# Fitting a minibinder to the bS18 alanine N-acetyltransferase

This site asks a binder to handle several kinds of chemistry at once. Aromatic and aliphatic side chains offer surfaces to cover, but they lie among acids, bases and exposed backbone groups, which need new partners when they lose contact with water. The target is the bacterial [ribosomal protein bS18]-alanine N-acetyltransferase, and the binder is a helical miniprotein of 63 residues that ends in a loop, here called the tail.

Target sequence: MRRADVVRVAEIEQKTYPFPWSLDIFIDCLKTGYLCRILDSDDGLAAYAIISVGAGEAHILNLCVVPERRRQKTGRHFLRELIAELSSMAIQRVILEVRPSNEAAQALYAGEGFKAIGLRRNYYPADSGREDALVLARTLQAAR

Starting binder: DEEQRRRFLERFARLYRKYEEGDVEEALARLRALSDEDFFRAYNEFMDELRRRGALPPKDARI

Computed backbone of the complex, before any changes:
């Protein structure tokens, strides 16, 4: 992801989430040196991700497939590419959060070797209060 | 790596000034004193607290 891509990413973010990240949050992630990745295609932007990396760990903070590409294996393909890149960087563990109500994302992560390691109480905004976050992790082995 | 820690400290300082009531320089000094593992743990705990408060919207996947 380059600075020129951020406008397209921010537009999808605003259309996708009730509580979107601002353009400034995406710019801050680039400046901080987070892994900011896109999946681009002939038909336009397909997906994006923001990953914080430090001390042998990666934290997937944002992973979004555009609506037209959802549930067509695009998310699984993109996640596998991200994991391959993280493995090449000697990252030992990938962590993320997911809503208990997001059954599609949980199924994808379980199928890709993520396991529950904890819970963050009242982490997500919800219509009538807040929703907990499941904390999932996958251990990576160094490429040989 | 020192450059990576510097960038993370800069983001921490911007967010701390915006969302916290305290001496940012004292908070930075405490983070600078940590090992890399403890530094990233403390940084991530701060970010998780900001997300919990709604200061930074937390994201779950759309796939």
């Amino acid at each position: 992801m380059r600075r020129a891509d951020v406008v397209r990413v921010a537009e999808i973010e605003q259309k996708t989430y009730p509580f979107p990240w601002s353009l400034d949050i995406f710019i801050d992630c680039l400046k901080t040196g987070y892994l900011c990745r896109i999946l681009d295609s002939d038909d336009g932007l397909a997906a994006y991700a923001i990953i914080s990396v430090g001390a042998g760990e990666a934290h997937i903070l944002n992973l979004c497939v555009v609506p037209e590409r959802r549930r067509q294996k695009t998310g699984r393909h993109f996640l596998r590419e991200l994991i391959a890149e993280l493995s090449s960087m000697a990252i030992q563990r990938v962590i993320l959060e997911v809503r208990p109500s997001n059954e599609a994302a949980q199924a994808l992560y379980a199928g890709e070797g993520f396991k529950a390691i904890g819970l963050r109480r009242n982490y997500y905004p919800a219509d009538s209060g807040r929703e907990d976050a499941l904390v999932l992790a996958r251990t990576l082995q160094a490429a040989r | 790596d020192e450059e990576q820690r510097r960038r993370f400290l800069e983001r921490f300082a911007r967010l701390y000034r915006k969302y916290e009531e305290g001496d940012v320089e004292e908070a930075l000094a405490r983070l600078r004193a940590l090992s890399d593992e403890d530094f990233f743990r403390a940084y991530n705990e701060f970010m998780d607290e900001l997300r919990r408060r709604g200061a930074l919207p937390p994201k779950d996947a759309r796939i």

Every structure and binding outcome described here comes from computational prediction, and none from measurement. Each design adds mutations to the template, the best binder so far, and is compared with it. Mutations always refer to the binder, and target residues are identified as such.

## The tail and the supporting helices

The first design is R7N+K59F. In helix 1, R7 rests on target T32. In the tail, K59 forms a salt bridge with target E13, lies against target Y17, W21 and N62, and hydrogen bonds to the backbone of target F19. With both mutations in place, the binder is predicted to underperform the template by a wide margin. N7 still touches target T32, but the pose shifts, and F59 sits among target W21, H59, L61 and E97 without the salt bridge. The tail gains backbone hydrogen bonds, so the contacts give no simple explanation, and neither mutation can be blamed alone.

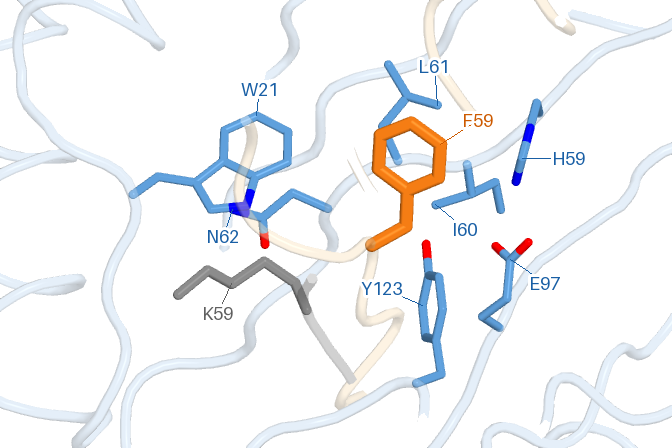
K59F near target W21, H59, L61 and E97, with the old side chain in gray, the new one in orange and target residues in blue. In every panel, a dashed line is a polar contact in that particular model; the text counts only contacts that most of the models share.

F40V changes a helix 3 residue whose ring covers target G54 and A55. Carrying it, the modelled complex appears far less stable than with the template. V40 only grazes target A55. Glycine and alanine leave the backbone accessible to a broad ring, and valine is probably too short to cover it. Its branching close to the backbone also suits a helix less well.

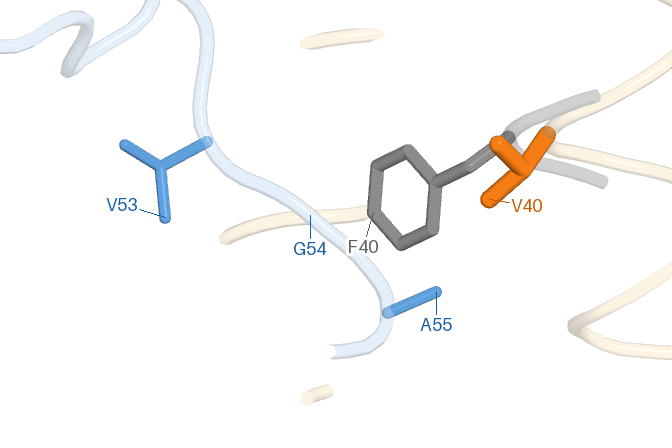
F40V beside target V53, G54 and A55.

In R7E+A61R, the residues replaced are R7, on target T32, and the tail's A61, which touches target L63 and hydrogen bonds through its backbone to target N102. The predicted outcome is a large loss of binding. E7 keeps its contact, while R61 reaches target L61 and Y109 and bonds to the backbone of target I60 and L61. Binder R51, L56 and P57 each lose packing, suggesting that the bulky arginine disturbs the tail, though the charge reversal at position 7 may also contribute.

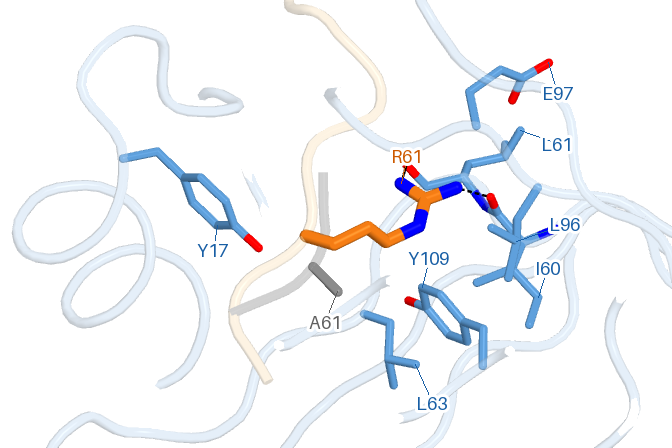
A61R among target I60, L61, L63 and Y109.

K59I+R62A replaces two basic tail residues. K59 pairs with target E13, while R62 lies along target T16, Y17 and R70 and bonds backbone to backbone with target L63 and V65. According to the model, this pair likely enhances binding, and it becomes the template. I59 settles against target H59, L61 and E97, with a backbone hydrogen bond to target Y124. A62 retains the backbone pairing and still touches target Y17. Removing a positive charge beside target R70 may help, but the two mutations are not tested separately.

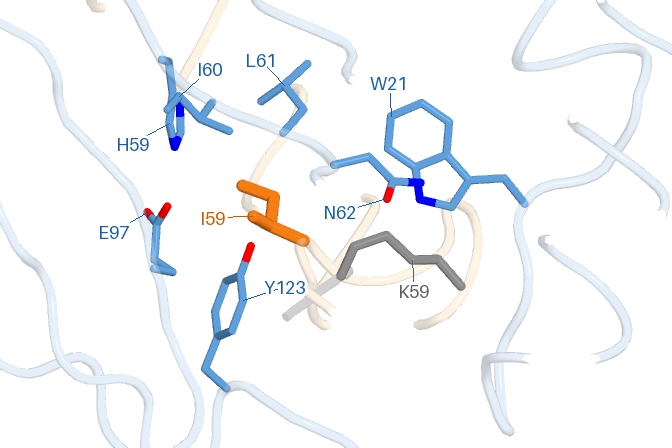
K59I with target W21, H59, L61 and E97.

D48Y+L56F replaces D48 in helix 3, which forms a salt bridge with target R120, and L56 in the tail, which now just brushes target I25. With these aromatic residues, the binder is expected to underperform the template. Y48 hydrogen bonds to target H59 and E97 and leans on target R120, and F56 meets target I25. The new contacts may not repay the lost salt bridge.

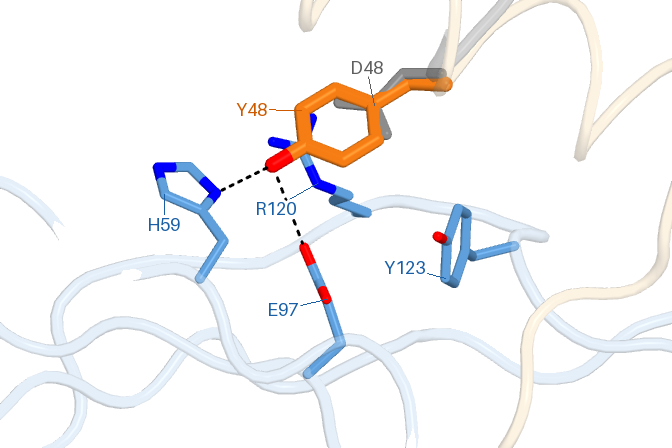
D48Y near target H59, E97, R120 and Y123.

## Helix 1 and the approach to the tail

F8V+R11K alters the face of helix 1. F8 nestles against target T32 and Y34, while R11 touches that threonine and hydrogen bonds to that tyrosine. The computed complex appears much less stable than the template's. V8 hardly reaches target T32, and K11 gains a salt bridge with target D28 but lacks the bond to the tyrosine. Both positions thus let go of target Y34, a plausible cause of the decline.

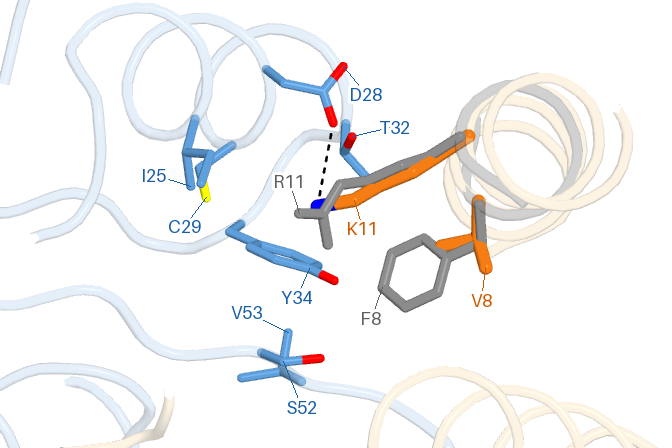
F8V+R11K facing target D28, T32 and Y34.

Next comes R52W+L56M. In helix 3, R52 hydrogen bonds to the backbone of target R121 but sits near the like charge of target R120, and L56 skims target I25. The outcome is a predicted loss of binding. W52 lies against target N122 and Y123, bonding to the former's backbone, and M56 makes firmer contact with target I25. Less repulsion and more packing would ordinarily look helpful, so the contacts do not explain this result.

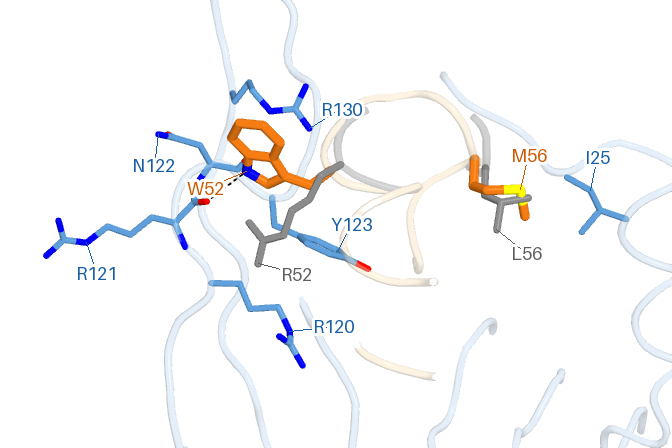
R52W+L56M with target I25, R120, N122 and Y123.

Q4L+P57L changes Q4 in helix 1, which hydrogen bonds to the backbone of target V53, and P57 in the tail, which rests on target W21 and I25. The model indicates that the pair likely diminishes binding sharply. L4 finds no lasting partner, and L57 makes only a backbone hydrogen bond to target W21. Leucine cannot replace glutamine's polar group or restrain a loop as proline does, and either difference could matter.

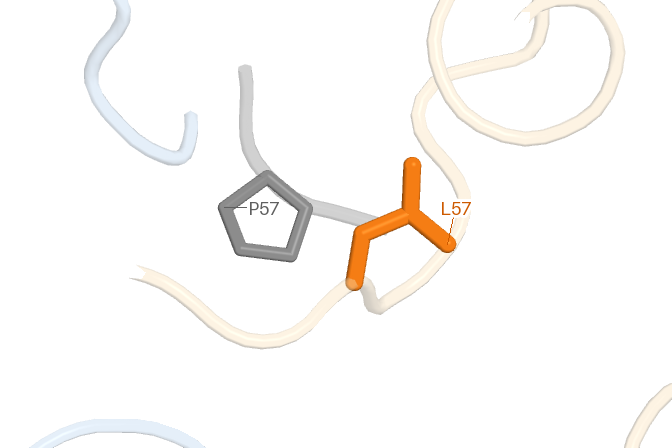
P57L, with the old binder laid onto the new pose and no target residue close enough to draw.

R11P+R52N replaces R11, which contacts target T32 and Y34, and R52, which bonds to target R121 and R130. With these mutations, the binder is predicted to fall far short of the template. The model cannot place it reliably, so there are no new contacts to interpret. Proline lacks the backbone NH that a helix needs, making disruption of helix 1 a reasonable suspicion.

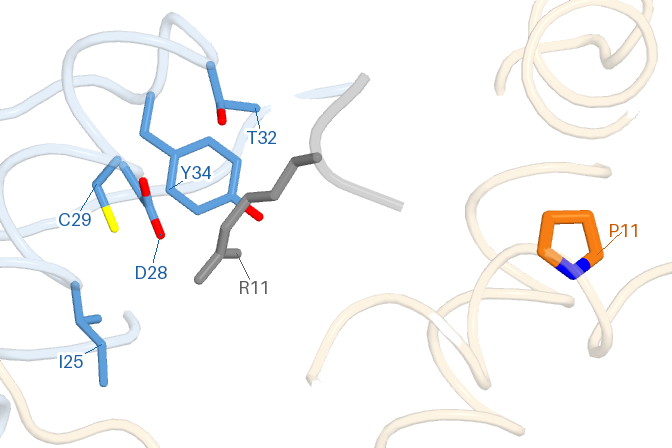
R11P laid onto the template's pose, near target D28, T32 and Y34.

F8N+A61P changes the ring that covers target T32 and Y34 and the alanine whose backbone bonds to target N102. Carrying both, the complex appears far less stable in the prediction, and its arrangement is uncertain. Asparagine removes a hydrophobic surface, while proline restricts the tail where it uses its backbone to bind. Either could be responsible.

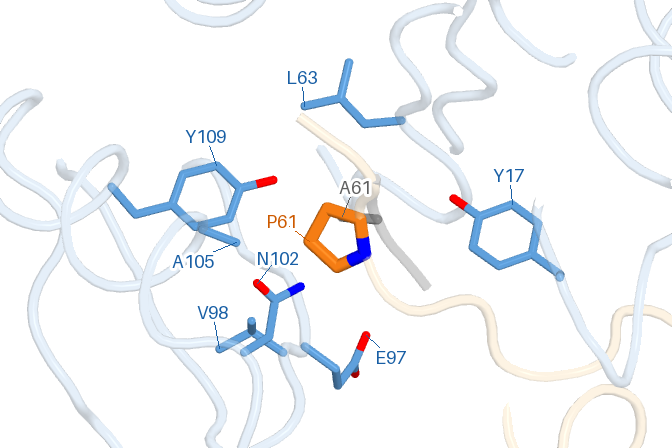
A61P with target L63, E97, N102 and Y109.

## Along the tail's groove

D60E lengthens an acidic tail residue by one methylene group. D60 touches target Y17, pairs with the backbone of target L61 and L63, and forms a salt bridge with target R99. The computed outcome is a gain in binding, and D60E joins the template. E60 keeps the same partners, so the contacts alone do not account for the gain. Perhaps the extra reach lets the salt bridge and the backbone pairing coexist with less strain.

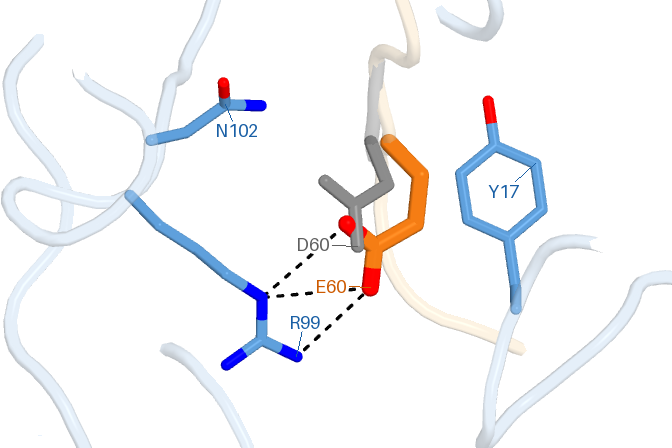
D60E beside target Y17, R99 and N102.

F40S+A61L shrinks the residue covering target G54 and A55 and enlarges the one whose backbone bonds to target N102. From what the model says, this likely weakens binding greatly. S40 scarcely meets its patch, while L61 contacts target L63, V98, A105 and Y109. Given F40V, losing the ring could be explanation enough. Any benefit from the leucine fails to compensate.

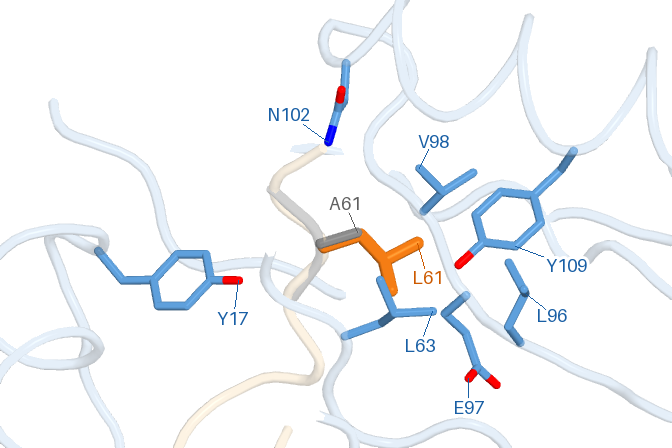
A61L among target L63, V98, N102 and Y109.

P57L+P58W replaces the tail's neighbouring prolines. P57 rests on target W21 and I25, while P58 touches target F19, Y124 and P125 and bonds through its backbone to target W21. With both mutations in place, the binder is predicted to do far worse than the template. No dependable arrangement of the complex emerges. The prolines may hold the tail in a shape ready to bind, or tryptophan may be too large for the space.

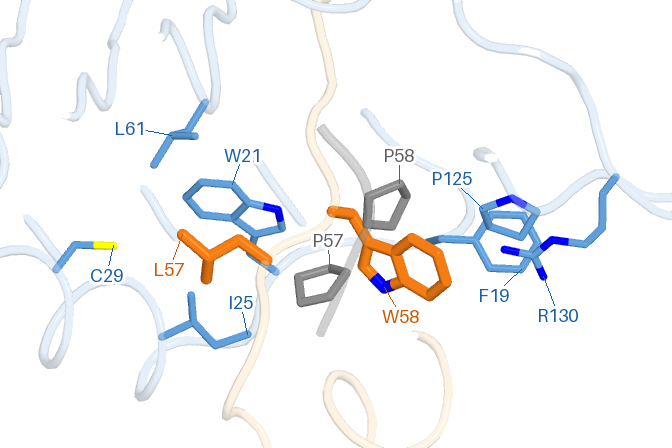
P57L+P58W near target F19, W21, I25 and P125.

R11Y+I59K replaces R11, on target T32 and Y34, and I59, on target H59 and L61. Carrying this pair, the modelled complex appears more stable than the template's, and both mutations are kept. Y11 lies across target D28 and T32. The restored K59 now forms a salt bridge with target E97, despite the nearby positive charge of target R120, whereas the starting lysine pairs with target E13. Binder F40 also extends its contact to target V53 and H59. Better seating of the helices may underlie the gain, although this design alone cannot divide the credit.

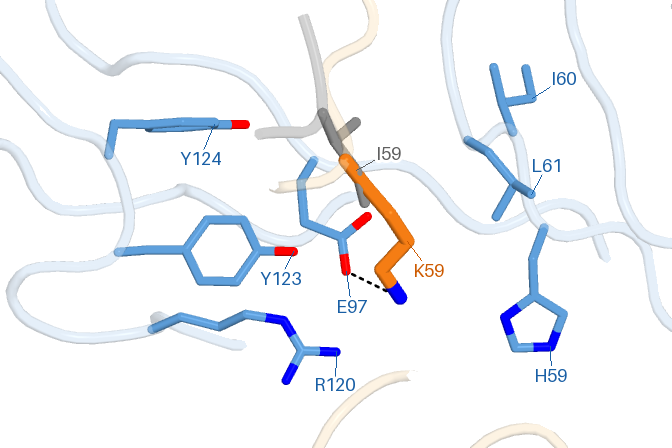
I59K near target L61, E97, R120 and Y124.

K59S+A62T changes that lysine, paired with target E97, and A62, which touches target Y17 and bonds to the backbone of target L63. The predicted outcome is no real change in binding, and the template stays. S59 hydrogen bonds to target E97 and Y123 and retains its backbone bonds, while T62 adds bonds to target Y17 and V65. These may offset the missing salt bridge, or that bridge may simply be worth little.

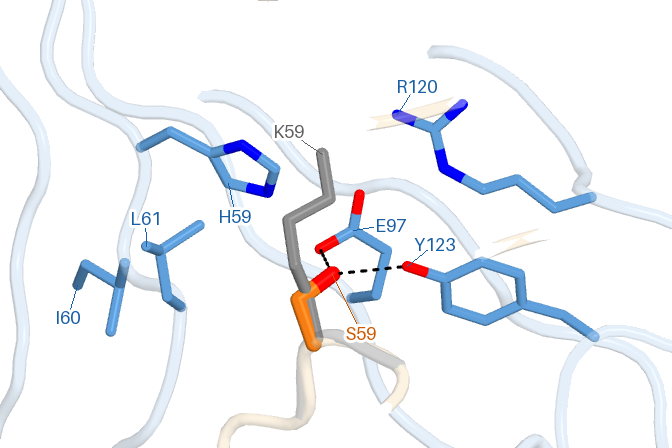
K59S beside target L61, E97, R120 and Y123.

## Helix 3, the tail and the rim of the site

F40E+R51F alters helix 3, where F40 now covers target S52, V53, G54, A55 and H59, and R51 lightly brushes target L61 and Y123. According to the model, the pair likely diminishes binding. E40 still meets target G54 and A55 and hydrogen bonds to the latter's backbone, while F51 reaches target W21 and L61. The smaller footprint at position 40 may outweigh these additions, especially as binder Q4 also loses its bond to target V53.

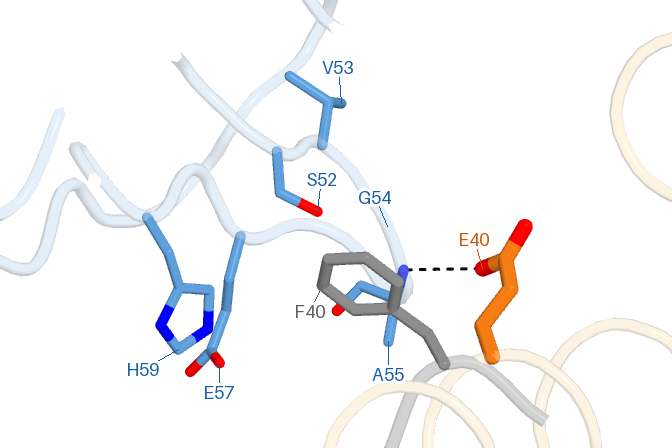
F40E over target S52, V53, G54, A55 and H59.

F40L+I63K changes the same ring along with the terminal I63, which nestles against target G75, A105 and L108. With these mutations, the binder is expected to underperform the template badly. L40 covers only target G54 and A55. K63 leaves the nonpolar pocket, lying instead against target Y17, N62 and C64 and forming a salt bridge with target E13. Both mutations give up hydrophobic contact, and either could drive the loss.

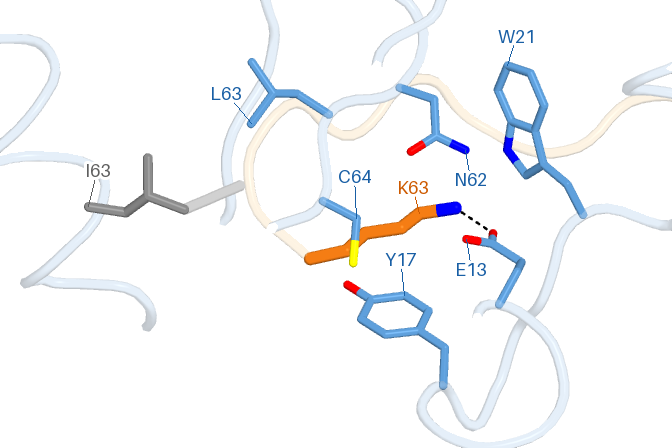
I63K, with the old binder laid onto the new pose, near target E13, Y17, N62 and C64.

K59G removes the side chain that lies on target L61 and pairs with target E97. The computed complex appears about as stable as the template's, and the mutation is not kept. G59 preserves the backbone hydrogen bonds to target Y123 and Y124. This single mutation suggests that the lysine side chain adds little overall, perhaps because repulsion from target R120 offsets its salt bridge.

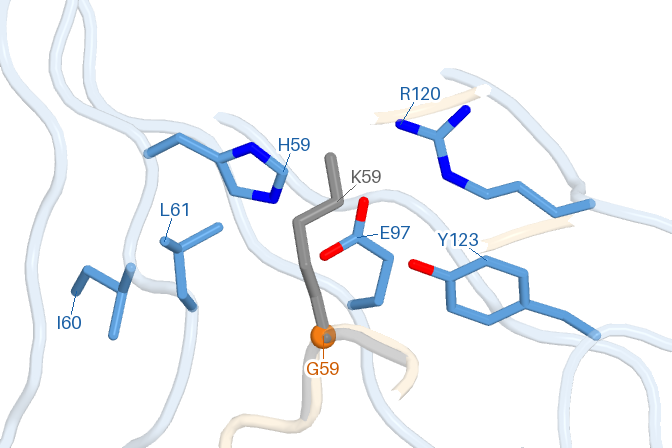
K59G near target L61, E97, R120 and Y123.

R7K+D36N makes conservative changes to R7, on target T32, and to D36 in helix 3, which only grazes target A55. The outcome is no real change in predicted binding, so the template stands. K7 and N36 keep the contacts of the residues they replace, as one might expect of similar side chains at the edge of an interface.

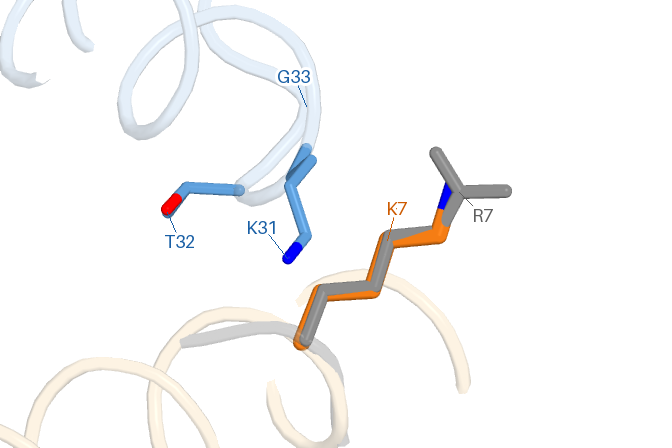
R7K beside target K31, T32 and G33.

## The whole interface

The best design carries R11Y+D60E+R62A, with position 59 back at its original lysine. It is predicted to bind far better than the starting binder, and the model is confident about its interface.

Final binder: DEEQRRRFLEYFARLYRKYEEGDVEEALARLRALSDEDFFRAYNEFMDELRRRGALPPKEAAI

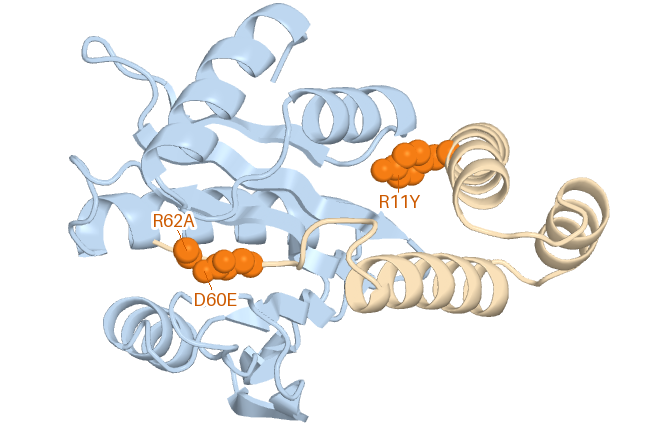
The final complex, with the target in pale blue, the binder in pale orange and the side chains that differ from the start as orange spheres.

The predictions favor a binder that rests aromatic rings on two patches of this target. On helix 1, F8 and Y11 together cover target D28, T32 and Y34. On helix 3, F40 spreads over the strand around target G54 and A55. Its case is the clearest, since valine alone is very costly there and every design lacking the ring falls behind. Polar contacts surround these patches, with binder Q4 bonding to the backbone of target V53, R14 pairing with target D28, and D48 with target R120.

In the tail, the predictions favor prolines at 57 and 58, a backbone free to pair with target L61 and L63, and glutamate over aspartate at 60, facing target R99. They also lean toward small residues at 61 and 62 and a hydrophobic one at 63 for the pocket of target G75, A105 and L108. Apart from position 60, these side-chain preferences rest on paired mutations and remain tentative. Position 59 appears to work mainly through its backbone in the final pose, where even glycine serves. What the predictions discourage is shrinking the aromatic anchors, putting proline in helix 1, crowding position 61, charging the tail's last side chain, or assuming that a new salt bridge or extra contact will repay lost hydrophobic packing.